Engineer: How does a helical minibinder grip an exposed beta sheet, where valines and aromatic rings need nonpolar cover but nearby charges and backbone groups need polar partners? That is the problem at this site on a DUF3313 domain-containing protein.

The target sequence is: MLRYFFMLACLCIFTACERASELTKSPDPLGDFSLGYSVVVAPHPVAGPMSRPASDDEWIAAVKKALDQRFERYEGDKLYHIAVSVDGFMLAKPGIPVLLSPKSALILNATIWDDAAGVKLNDKPHQIAVIESLTTKTLIGSGLTMSRRAQLENLSRNAALSVERWMTSMMVEKRWFGGVSKSAER

The starting binder, our first baseline, is: MNLSDRELILIFKANSKEEKRRVIKFLIRFFKSEKEHAEDLKEEFKAQLEEAKRNGDSEEDIAEIEALIARSEITIRDYKEYTERFKRELKEL

Predicted starting complex, target first:
Amino acid sequence: MLRYFFMLACLCIFTACERASELTKSPDPLGDFSLGYSVVVAPHPVAGPMSRPASDDEWIAAVKKALDQRFERYEGDKLYHIAVSVDGFMLAKPGIPVLLSPKSALILNATIWDDAAGVKLNDKPHQIAVIESLTTKTLIGSGLTMSRRAQLENLSRNAALSVERWMTSMMVEKRWFGGVSKSAER
Amino acid sequence: MNLSDRELILIFKANSKEEKRRVIKFLIRFFKSEKEHAEDLKEEFKAQLEEAKRNGDSEEDIAEIEALIARSEITIRDYKEYTERFKRELKEL
Repeated sequence: MLRYFFMLACLCIFTACERASELTKSPDPLGDFSLGYSVVVAPHPVAGPMSRPASDDEWIAAVKKALDQRFERYEGDKLYHIAVSVDGFMLAKPGIPVLLSPKSALILNATIWDDAAGVKLNDKPHQIAVIESLTTKTLIGSGLTMSRRAQLENLSRNAALSVERWMTSMMVEKRWFGGVSKSAER
Repeated sequence: MNLSDRELILIFKANSKEEKRRVIKFLIRFFKSEKEHAEDLKEEFKAQLEEAKRNGDSEEDIAEIEALIARSEITIRDYKEYTERFKRELKEL
């Protein structure tokens, strides 16, 4: 399992600094989506080798907060539930050789539920792997040795963004949430 | 803090009897679904364990896979218990 989580998590694409300002804007509609419940569980997530520690409760709180902040912005006509399992993480330690480009990661499995129909939209949980390389901005601006909490919160915010991107793609590809609405263009 | 305690807090904060019923029904479906996923993972890890033993993989690699199986078994047991507790809570509502 540990090899699977971190082998899958090795793909790297990052933009960390603009995400907080993004949440103050009204989003483009996600079809008829509005948030019902957000549920986060963390059944003993696997910590990567030499990871800084994080408790189950810390992950549950941070991921739930990030999901709520992102998805409570939507005002669609139907309720959907977002359910997430936190399955693995890696919080890169300060002082590990920078030439190795240490990475932080969060591995989740997500399911989206249609409240009215009482069914899942995706048949199996969808794995989301959030991978972040330490950048000069992250290291200098955050005070890396004092920023374990900041790493955890940043990964959680990026995880919520990744869930949103996946849901958007499923709206387009599989017409989740009623699909892209042409009547909403005005 | 265990998973059932957090979900009981969600039910306790519900504003109405009807909202409590809806939350409990959703939680029952969610934990059944998560139990099924954990069962699938357990079977996948059991297959990986058999292959690792045949390939002569290290004792550390084998122990890691065995730990994943044990975690899956704990998750399956816990989620079955949560489902049963929420079904009882639903009947009493």

Analyst: It has to match both shape and chemistry. All structures and binding effects here are computed, and only experiments could confirm them.

Engineer: What does E7Y do in the binder's first helix?

Analyst: It is predicted to strengthen binding. Glu7 only grazes target Val39, Val40 and Val41, whereas Tyr7 rests against Val39 and Val40 and hydrogen-bonds to the Val40 backbone. Tyrosine probably suits this spot by offering both a nonpolar ring and a hydroxyl. This mutant becomes the baseline.

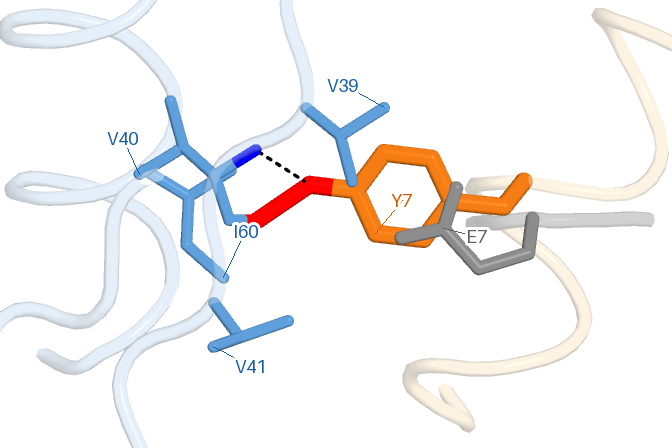
E7Y beside target Val39, Val40, Val41 and Ile60, with the old side chain gray, the new one orange and target residues blue. In every panel, a dashed line is a polar contact in that particular model; the text follows the consensus of the predictions, so the two can differ.

Engineer: And F26Q, in the second helix?

Analyst: That is predicted to weaken binding greatly. Phe26 lies against target Tyr37, Val39, His81 and Trp113, and with glutamine the binder has no reliable placement. A polar amide is probably a poor substitute for a ring in this largely aromatic patch.

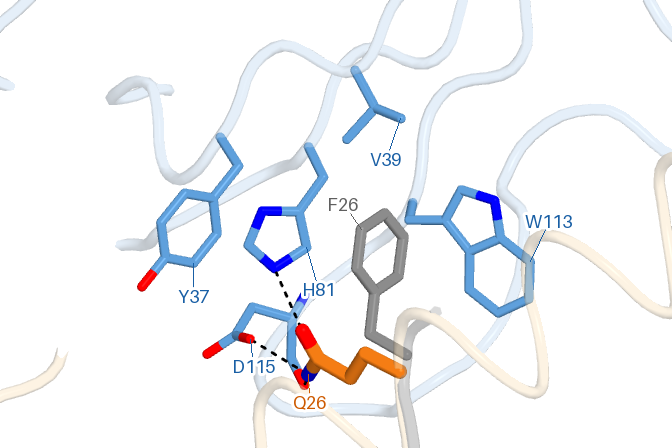
F26Q with target Tyr37, Val39, His81 and Trp113.

Engineer: What about L3Y, near the start of the first helix?

Analyst: Predicted binding is essentially unchanged. Leu3 touches target Val41, while Tyr3 instead meets Ala42 and Ile60 and hydrogen-bonds to the Ala42 backbone. The trade appears even, and the baseline keeps leucine.

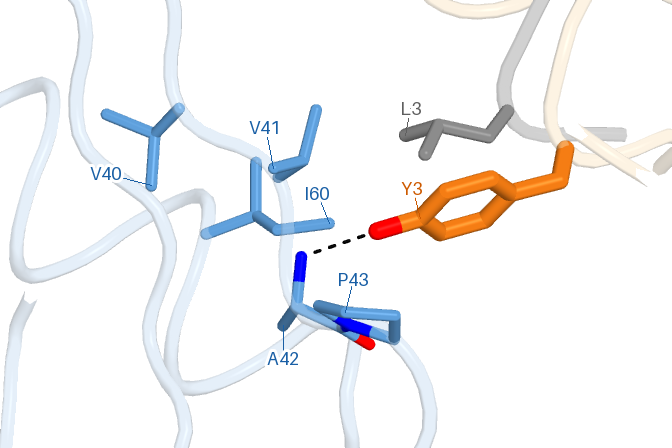
L3Y with target Val41, Ala42 and Ile60.

Engineer: How does R6V fare, one turn along?

Analyst: Valine is predicted to weaken binding. Arg6 forms a salt bridge with target Asp57 and leans on Ile60, but the short, uncharged Val6 merely brushes Val39 and Val40. Binder Tyr7 also loses its backbone hydrogen bond, and binder Asp5 comes close to the like-charged Asp57. Arginine's reach and charge both seem useful.

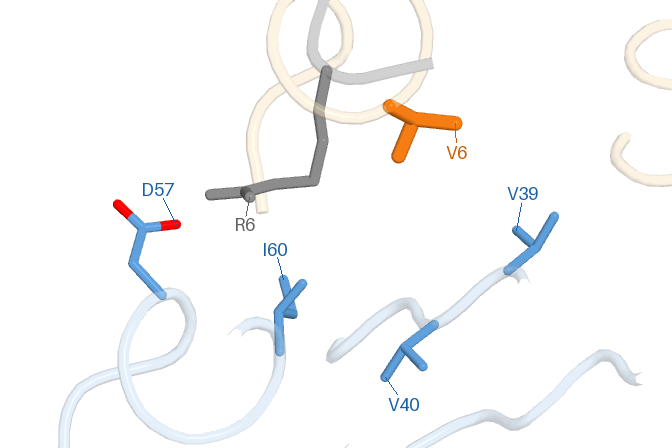
R6V with target Val39, Val40, Asp57 and Ile60.

Engineer: Suppose the second helix takes F26W+S33G+E34R.

Analyst: Together they are predicted to weaken binding severely, leaving no dependable pose. In the baseline, Phe26 covers the aromatic patch, Ser33 touches target Trp113 and hydrogen-bonds to Lys120, and binder Glu34 skims target Ser85 and Thr111. A bulkier ring, a helix-loosening glycine or a reversed charge could each be responsible.

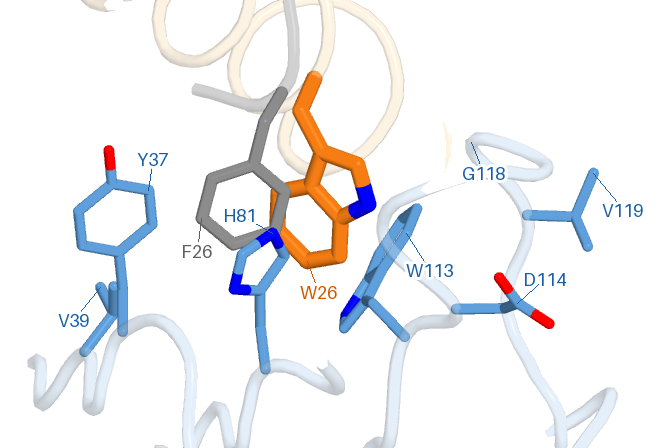
F26W overlaid on the baseline pose, with target Tyr37, Val39, His81 and Trp113.

Engineer: What happens with E19S, earlier in that helix?

Analyst: This mutation is predicted to weaken binding sharply. Glu19 hardly reaches target Tyr37, yet the serine mutant has no convincing bound arrangement. So faint a contact does not explain the loss.

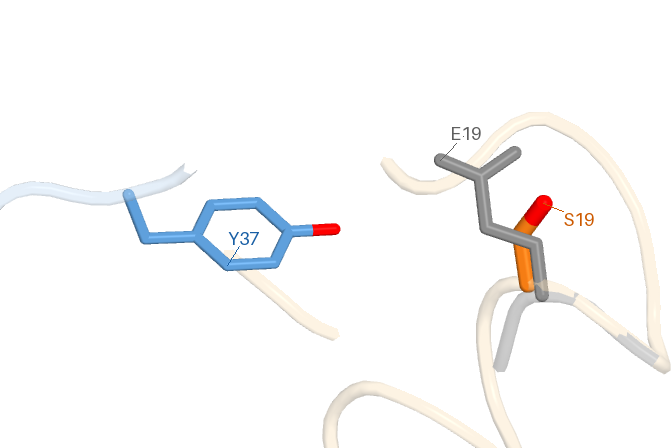
E19S overlaid on the baseline pose, with target Tyr37.

Engineer: And E34D by itself?

Analyst: It too is predicted to weaken binding greatly. Glu34 has only glancing contact with target Ser85 and Thr111, and aspartate keeps its charge, but no trustworthy pose emerges. Aspartate's lower preference for helices may matter, though the contacts offer no answer.

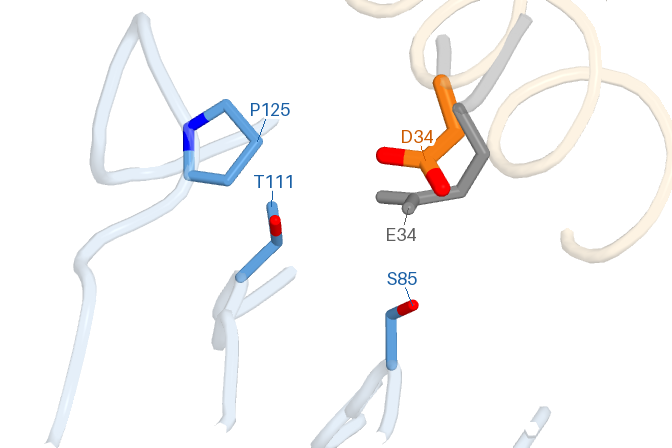
E34D with target Ser85, Thr111 and Pro125.

Engineer: What does F30W do, also in the second helix?

Analyst: Tryptophan is predicted to strengthen binding substantially. Phe30 sits on target Val39, Val41, Ala83 and Trp113, and Trp30 keeps the first three while exchanging Trp113 for Val40. Its broader ring plausibly covers these small nonpolar side chains more fully. The baseline now carries E7Y+F30W.

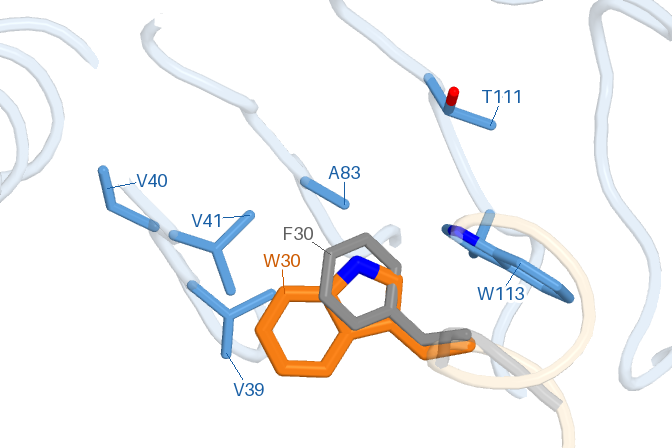
F30W with target Val39, Val40, Val41, Ala83 and Trp113.

Engineer: How about I9Q+K46E+Q48E, across the first two helices?

Analyst: The set is predicted to strengthen binding and joins the baseline. None of these positions holds a steady target contact before or after. Elsewhere, binder His37 gains a hydrogen bond to target Asp87, and binder Leu68 meets target Val46. The effect seems indirect, and no single mutation can take the credit.

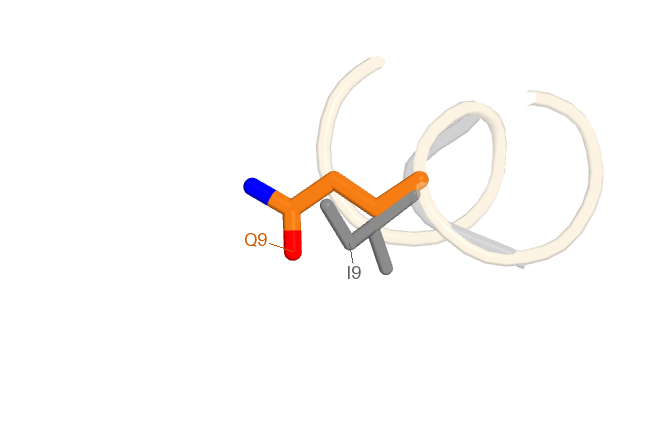
I9Q, with no target residue near enough to be drawn.

Engineer: What comes of L10I+E19D+T75F, one in each helix?

Analyst: This combination is predicted to weaken binding markedly. Ile10 loses the contact Leu10 makes with target Tyr37, while Asp19, like Glu19, scarcely reaches that ring. Binder Thr75 touches target Pro43, and Phe75 adds His44. The binder shifts, and its His37 loses the hydrogen bond to target Asp87. This mutant alone cannot separate the causes.

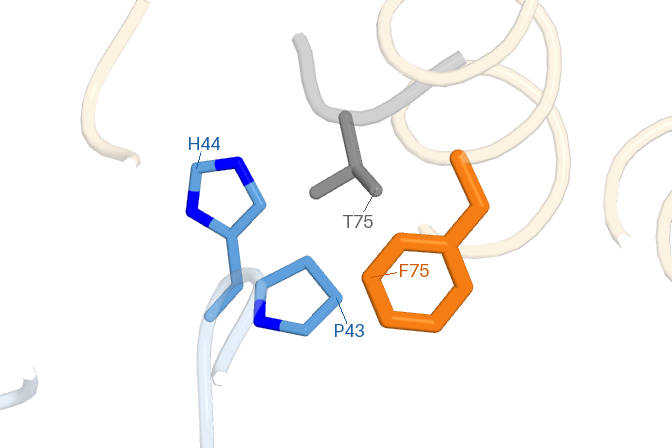
T75F from the combined mutant, with target Pro43 and His44.

Engineer: And H37Y, in the second helix?

Analyst: Tyrosine here is predicted to weaken binding greatly. His37 hydrogen-bonds to target Asp87 and lies against Asn109 and Pro125, whereas the binder's new tyrosine keeps only Pro125 as the pose moves. The smaller histidine ring probably fits this polar spot better.

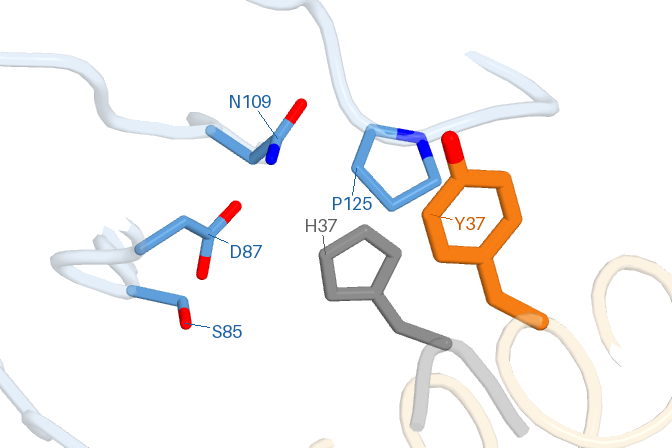
H37Y with target Ser85, Asp87, Asn109 and Pro125.

Engineer: What about K20L, in the same helix?

Analyst: It is predicted to weaken binding. Neither Lys20 nor Leu20 steadily touches the target, yet the binder repositions, separating its Leu10 from target Tyr37 and its Trp30 from target Val40. The contacts do not reveal why it moves.

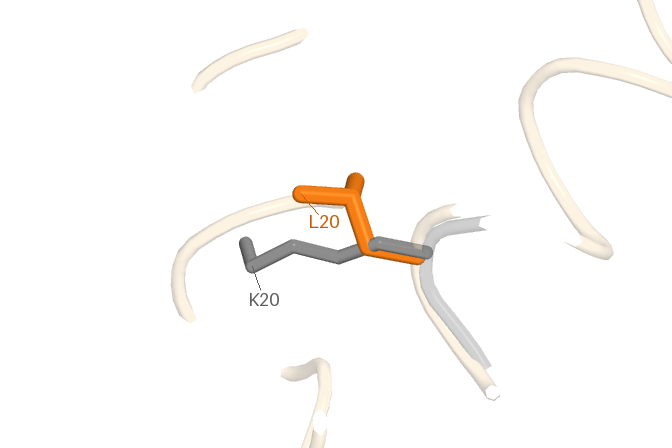
K20L, with the old binder overlaid on the new pose and no target residue close enough to draw.

Engineer: One turn further, what does V23G do?

Analyst: Removing that side chain is predicted to weaken binding. Val23 presses against target Tyr37, which glycine can only graze, and binder Ser33 loses its contacts with target Trp113 and Lys120. Lost nonpolar cover and a more flexible helix are both plausible reasons.

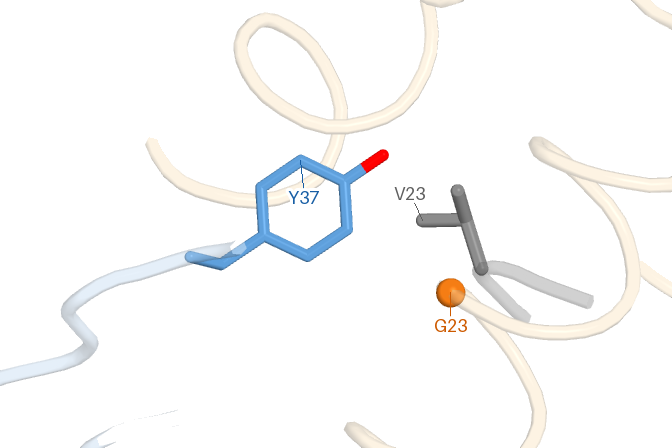
V23G with target Tyr37.

Engineer: How does D5K+E50K+T75F compare with the baseline?

Analyst: The trio is predicted to weaken binding severely. Binder positions 5 and 50 have no lasting target contact with either charge, and Phe75 touches target Pro43 as Thr75 does. The pose changes, costing binder Leu10, Trp30 and His37 their respective contacts with target Tyr37, Val40 and Asp87. Any of the mutations could contribute.

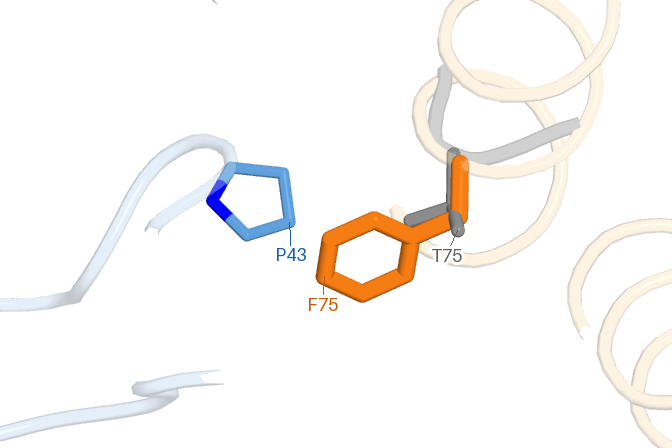
T75F with target Pro43, the old binder overlaid on the new pose.

Engineer: What does D5K do alone?

Analyst: By itself it is predicted to weaken binding greatly. Neither Asp5 nor Lys5 steadily engages the target from the first helix, but the binder shifts and its Tyr7 loses target Val39 and the hydrogen bond to Val40. Lysine might seem a good partner for nearby target Asp57, yet no steady salt bridge appears, and the shift remains unexplained.

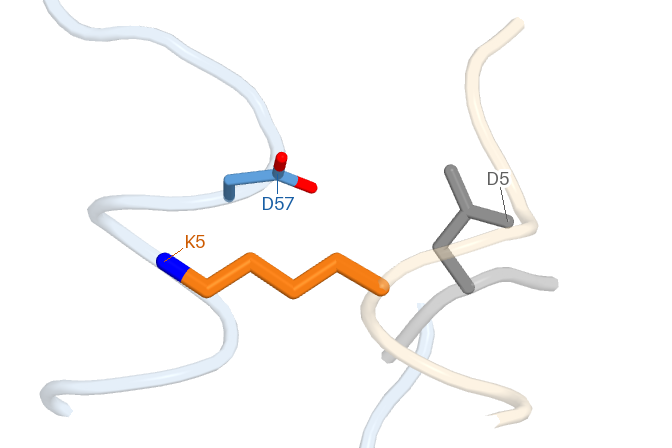
D5K with target Asp57, the old binder overlaid on the new pose.

Engineer: And T75F alone, in the third helix?

Analyst: That single mutation is also predicted to weaken binding sharply. Phe75 keeps threonine's contact with target Pro43 and adds His44, but the pose moves, and binder Arg6, Leu10 and Trp30 lose target Ile60, Tyr37 and Val40, respectively. The ring may be too bulky beside this loop. It could account for much of the loss in both combinations containing it, although D5K is damaging independently.

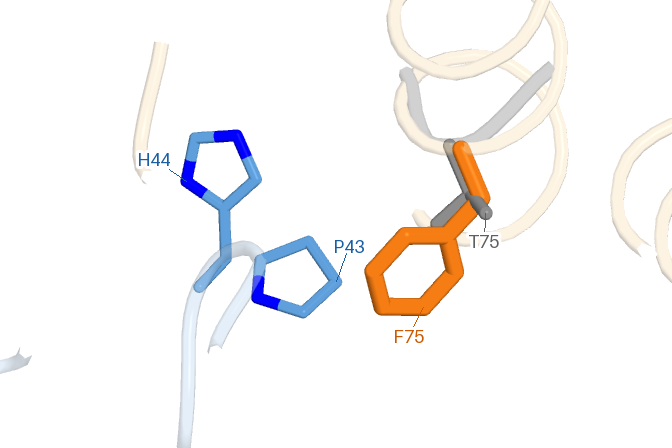
T75F alone with target Pro43 and His44, the old binder overlaid on the new pose.

Engineer: Which design comes out best overall?

Analyst: The baseline carrying E7Y+I9Q+F30W+K46E+Q48E. These mutations are predicted to strengthen binding greatly over the start, with a confidently modelled interface.

Its sequence is: MNLSDRYLQLIFKANSKEEKRRVIKFLIRWFKSEKEHAEDLKEEFEAELEEAKRNGDSEEDIAEIEALIARSEITIRDYKEYTERFKRELKEL

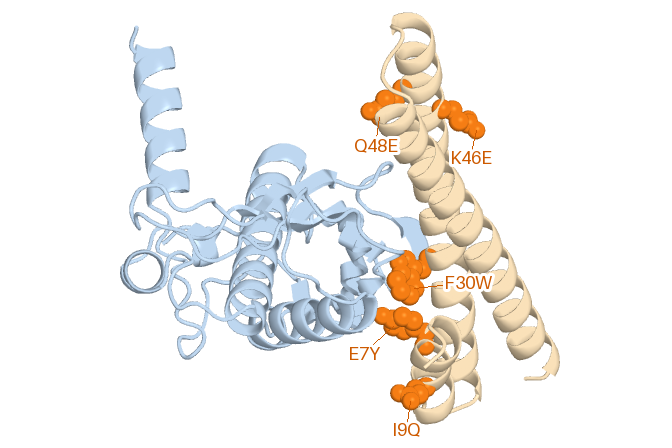
The final complex, with the target pale blue, the binder pale orange and side chains that differ from the start as orange spheres.

Engineer: So what does this target want from a binder?

Analyst: The predictions favor aromatic cover for the sheet: binder Trp30 over the target's valines and Ala83, binder Phe26 in the patch around target Trp113, and binder Tyr7 hydrogen-bonded to the target's Val40 backbone. Nonpolar Leu10 and Val23 on the binder cover target Tyr37. Around that core, they favor matched polar partners, with binder Arg6, Ser33 and His37 meeting target Asp57, Lys120 and Asp87, though Leu10 and Ser33 are never changed alone.

On the binder, they argue against glutamine at 26, valine at 6, glycine at 23 and large rings at 37 or 75. They also favor keeping Asp5, Glu19, Lys20 and Glu34, since even positions with little or no target contact can unsettle the modelled complex.